# Mutating a nanobody against a DUF448 protein

The target was a DUF448 domain-containing protein from Actinomycetota.

Target sequence: MQGVDSGPVQSPEPTPARTCVGCRTRTTKVDLLRVVVDGDEFVADRQGRLTGRGAYLHPNRECFELAVRRKALFRALRVSGQTRLDRLTAMFAAQE

Starting nanobody (numbered sequentially, like the target): EVQLVESGGGLVQAGGSLRLSCVASGIRIDDDWLAWYRQPPGNERDWVATILIWYTSEADSVKGRFTVSRDNAKNTLYLQMNSLEPEDTATYYCWDNRRRIWGQGTLVTVSS

Every structure and binding effect described here was computed, not measured.

## Trial 1: Y55T+T56I

The Y55T+T56I variant was predicted to bind about as tightly as the starting nanobody, which remained the working design. In CDR2, Y55 had hydrogen-bonded to target R84, D86 and the L85 backbone, whereas threonine only rested against L85. Binder position 56 stayed marginal. New hydrogen bonds from binder S57 to target T89, and from the binder E58 backbone to target D86, may have compensated.

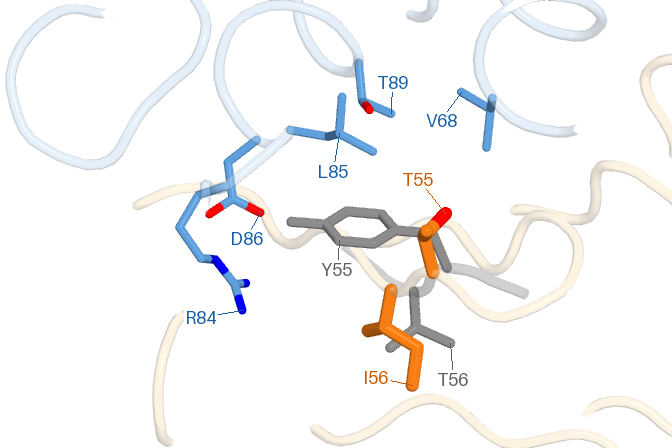
Y55T+T56I near target R84, L85 and D86, with old side chains gray, new ones orange and target residues blue. Dashes in these pictures mark polar contacts in a single prediction; only those that persist from model to model count as bonds in the text.

## Trial 2: L52I

L52I made the modelled binder stickier toward the target and joined the working design. This CDR2 leucine had touched target F64 and V68, while isoleucine touched V68 and T89. Isoleucine is similarly hydrophobic but branches nearer the backbone, so the gain plausibly came from a better fit between these helical residues.

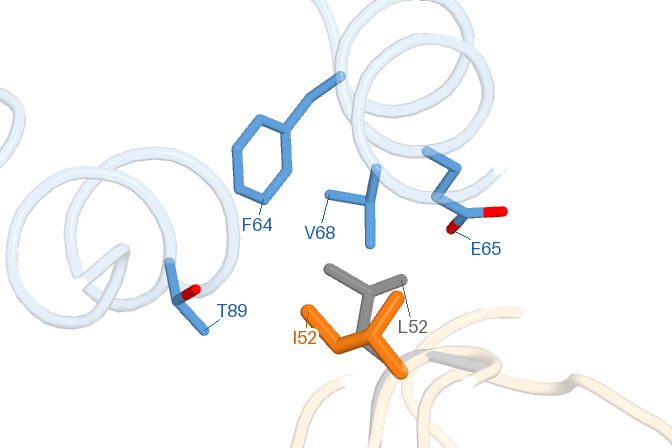
L52I among target F64, E65, V68 and T89.

## Trial 3: D32R

The D32R variant's predicted engagement remained steady, and the mutation was left out. Neither side chain made a lasting target contact from this CDR1 position, which probably explained why reversing the charge mattered so little. Next door, the binder D31 backbone gained a hydrogen bond to target R69 without evident benefit.

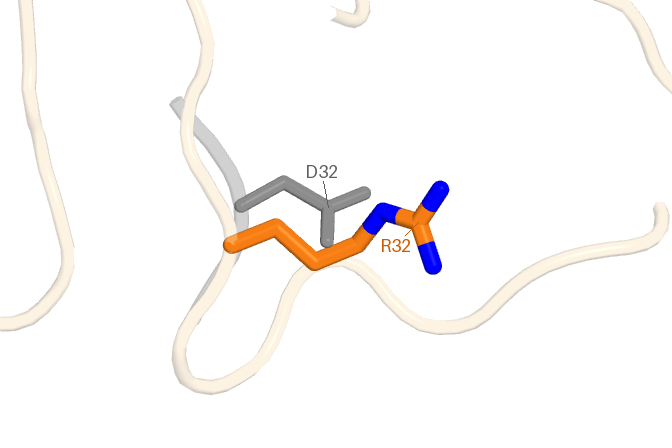
D32R, with no target residue near enough to draw.

## Trial 4: E58Y+R100K

With E58Y+R100K, the nanobody became a tighter predicted partner, and both mutations were kept. In CDR3, R100 had formed a salt bridge with target E96 but also sat near the like-charged target R61. Lysine paired with target E62 instead, possibly easing that repulsion. In CDR2, E58 had lacked a stable contact, while Y58 bonded through its backbone to target D86.

The pose shifted too: binder Y55 reached target V68 and F74, and binder W54 lost its hold on V68. Neither mutation could be credited alone.

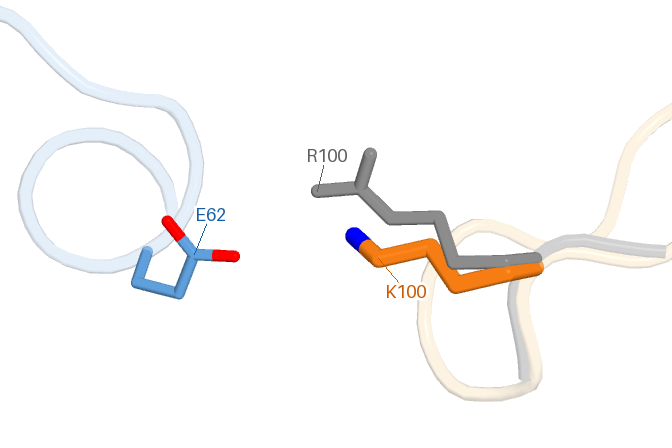
R100K near target E62, with the old binder laid onto the new pose.

## Trial 5: D31G+W33F

Introducing D31G+W33F weakened predicted binding sharply, so this CDR1 pair was dropped. Glycine preserved the backbone hydrogen bond to target R69. Binder W33 had lain against target R61, F64 and E65, but the smaller phenylalanine missed F64, and binder Y55 came away from target V68 and F74. Lost aromatic packing was a plausible cause, though glycine's flexibility could have contributed.

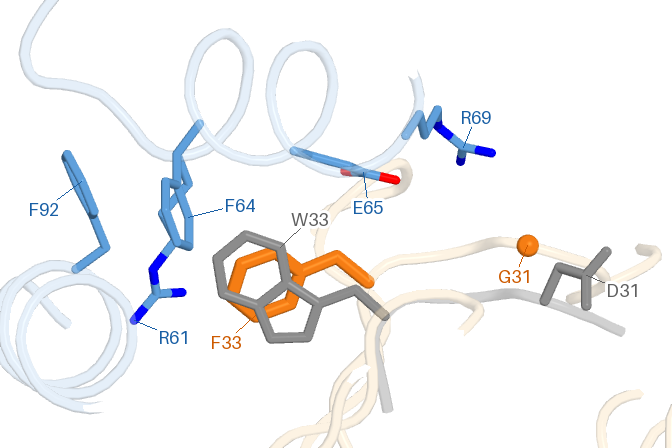
D31G+W33F with target R61, F64, E65, R69 and F92.

## Trial 6: I53A+W54D

The I53A+W54D variant was predicted to bind more tightly and became the working design. In CDR2, alanine only grazed target R69, where isoleucine had packed, and neither W54 nor D54 held a steady contact.

The gains appeared nearby: binder Y55 met target K71, binder S57 met target L85, and the binder W33 backbone bonded to target E65. Shedding bulk may have let the loop settle, or aspartate may have suited the basic surroundings, but the two mutations were not separated.

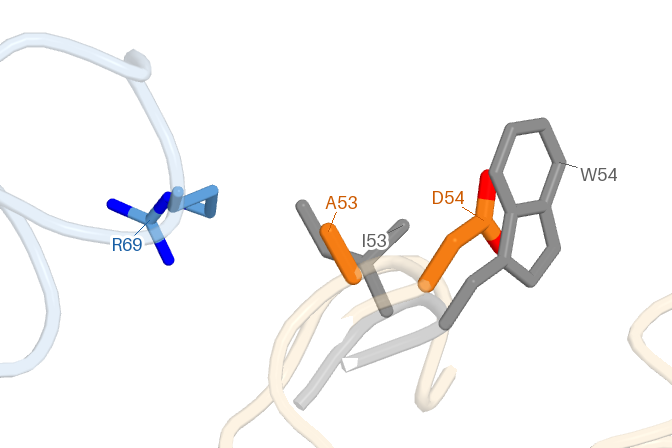
I53A+W54D beside target R69.

## Trial 7: W33K+S57Q

W33K+S57Q rendered the modelled binder far less sticky and was discarded. Binder W33 had covered target R61, F64 and E65, while S57 in CDR2 had nestled against target L85, D86 and T89. The variant could not be placed reliably, leaving its contacts unknown. A positive charge near R61 or crowding by the longer glutamine could each have hurt.

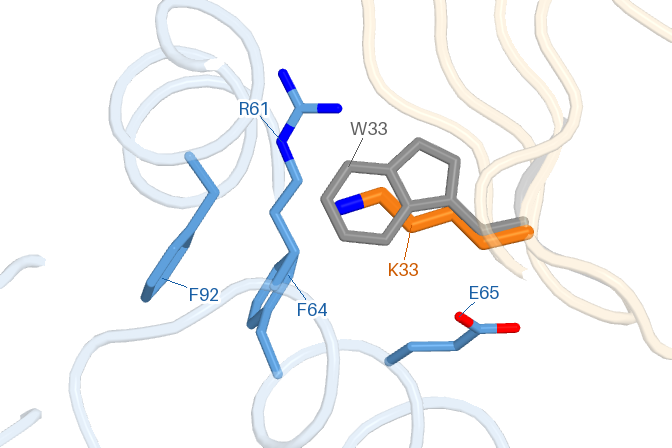
W33K laid onto the earlier design's pose, near target R61, F64, E65 and F92.

## Trial 8: D32R+Y58Q

Predicted engagement faded badly with D32R+Y58Q, and neither was kept. Arginine removed the like-charge pairing of binder D32 with target E65 but hardly reached that glutamate. Glutamine lost the backbone hydrogen bond from binder Y58 to target D86, and binder T56 lost its bond to target R84. Since D32R alone had been neutral, Y58Q was the likelier culprit, although that test preceded the pose shift.

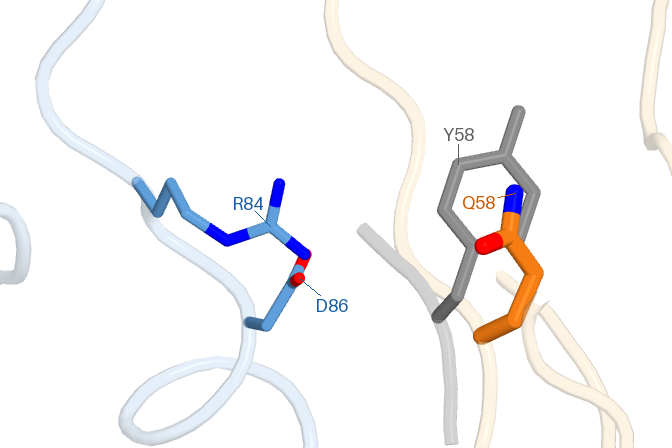
Y58Q near target R84 and D86.

## Trial 9: W33D

W33D gave the target a much looser predicted partner and was rejected. Aspartate formed a salt bridge with target R61 and still touched E65, but gave up the tryptophan's contact with target F64. Binder N97 also lost its hydrogen bond to R61. This single mutation suggested that a matching charge could not replace a broad aromatic face.

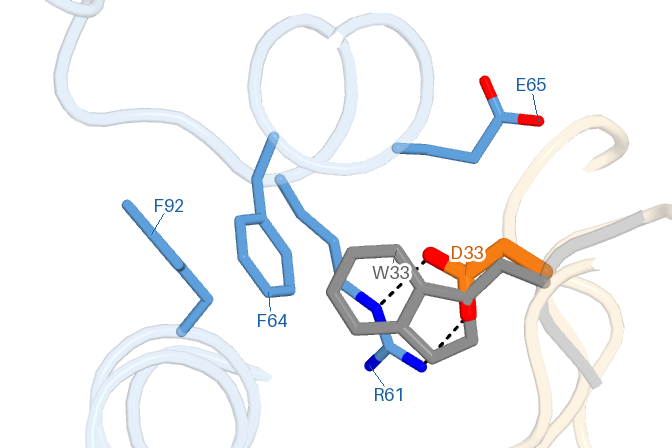
W33D facing target R61, F64, E65 and F92.

## Trial 10: T50I

When T50I was introduced, computed binding weakened, so this CDR2 threonine stayed. Both side chains leaned on target T89. With isoleucine, however, binder framework residue W47 lost T89, and binder Y37 lost hydrogen bonds to target R61 and the A93 backbone. The extra bulk probably disturbed the framework's fit, outweighing new packing by binder W33 against target F92 and A93.

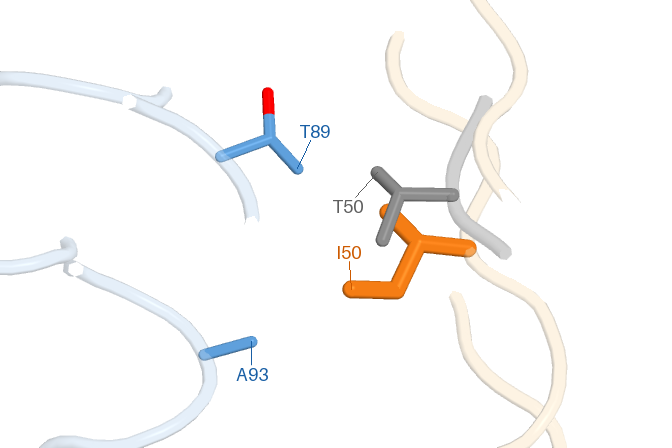
T50I beside target T89 and A93.

## Trial 11: Y55T+T56I

On the updated working design, Y55T+T56I was again predicted to bind about equally well and was not adopted. Binder Y55 now spanned target V68, K71, F74, G81 and L85, whereas threonine touched V68 and hydrogen-bonded to K71. Binder position 56 lost its backbone bond to target R84. A new salt bridge between binder D54 and target K71 may have offset these losses.

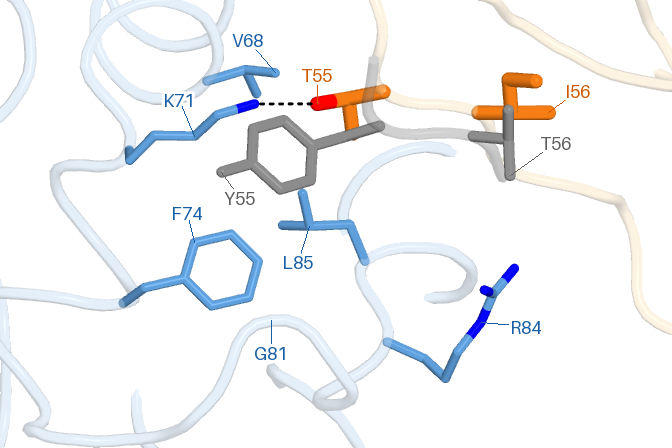
Y55T+T56I among target V68, K71, F74, R84 and L85.

## Trial 12: I52Y+K100D

I52Y+K100D left the binder far less sticky in the prediction and was set aside. Binder I52 had fitted among target F64, E65, V68 and R69, and binder K100 had paired with target E62. No trustworthy pose emerged for the variant. Tyrosine may have been too large for its site, and aspartate may have repelled E62.

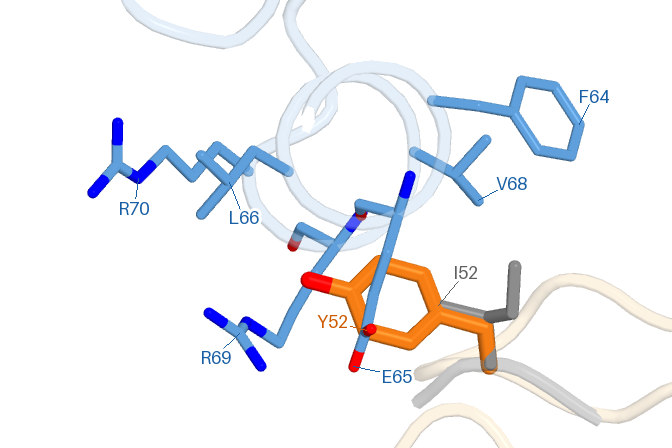
I52Y laid onto the earlier design's pose, near target F64, E65, V68 and R69.

## Trial 13: D30S+Y55T

The D30S+Y55T variant's computed engagement held level, and the working design stood. Position 30 in CDR1 had no lasting target contact before or after. Of the tyrosine's partners, binder T55 retained only target V68, and the salt bridge from binder D54 to target K71 reappeared, perhaps compensating.

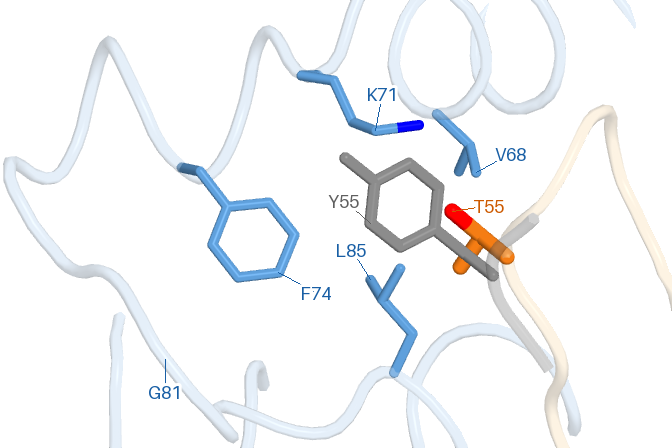
Y55T near target V68, K71, F74, G81 and L85.

## Trial 14: Y55T

With Y55T alone, the nanobody was an essentially unchanged partner by prediction, so tyrosine stayed. Threonine again traded broad packing for contact with target V68 and a hydrogen bond to target K71, which also paired with binder D54. The ring thus appeared replaceable despite its many contacts, possibly because polar interactions could stand in for it.

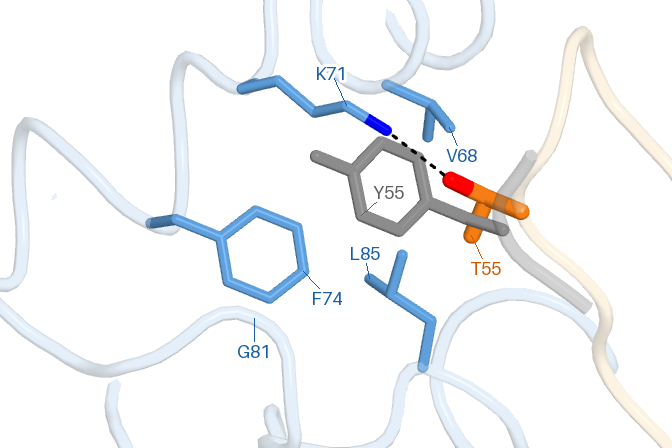
Y55T alone, with target V68, K71, F74, G81 and L85.

## Trial 15: Y55L+S57R

Introducing Y55L+S57R greatly weakened predicted binding, and the pair was dropped. The pose was too uncertain to show new contacts. Binder position 55 had already tolerated losing its ring, so suspicion fell on S57R, which put a long, charged chain where serine had tucked against target L85 and D86 and hydrogen-bonded to T89. A cost from leucine could not be excluded.

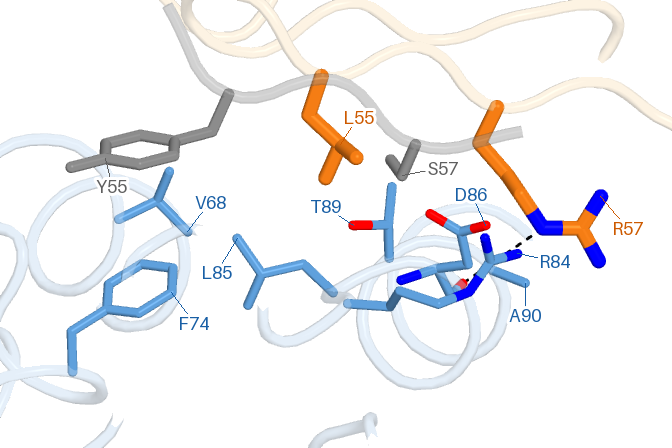
Y55L+S57R laid onto the earlier design's pose, near target V68, F74, L85, D86 and T89.

## Trial 16: T50Y

Taken alone, T50Y was predicted to bind far less tightly and was not kept. Tyrosine maintained contact with target T89 and even added a hydrogen bond to it. Elsewhere in CDR2, however, I52 lost target R69, Y55 lost target K71, and T56 lost its backbone bond to target R84. As with isoleucine, a larger residue here seemed to unsettle other contacts.

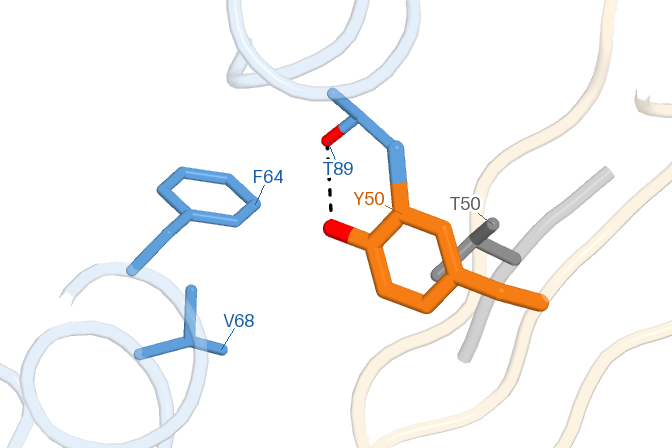
T50Y with target F64, V68 and T89.

## The final design and what the target wanted

The best design carried L52I+I53A+W54D+E58Y+R100K and was predicted to bind far better than the start, with a confidently modelled interface.

Final sequence: EVQLVESGGGLVQAGGSLRLSCVASGIRIDDDWLAWYRQPPGNERDWVATIIADYTSYADSVKGRFTVSRDNAKNTLYLQMNSLEPEDTATYYCWDNRRKIWGQGTLVTVSS

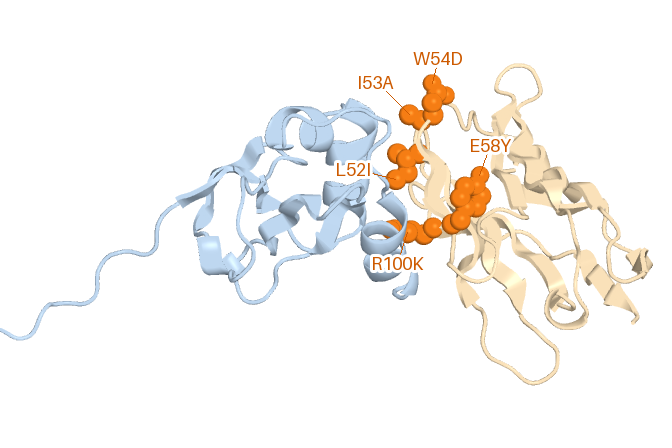
The final complex, with the target pale blue, the binder pale orange and the L52I+I53A+W54D+E58Y+R100K side chains as orange spheres.

The predictions favored a large aromatic at binder position 33, with tryptophan against target R61, F64 and E65, and a compact hydrophobic isoleucine at 52 beside target V68. They favored small hydroxyl-bearing residues at binder 50 and 57, facing target T89, although 57 was only mutated in pairs. Binder framework residues Y37 and W47 supplied further hydrogen bonds and packing.

The favored pairs put small residues at binder 53 and 54, and tyrosine at 58 together with a lysine at 100 that reached target E62. Binder position 55 accepted either tyrosine or threonine. The predictions argued against shrinking or charging binder W33 and enlarging T50 and, less certainly, against bulk at 52 or 57, glutamine at 58 and an acid at 100.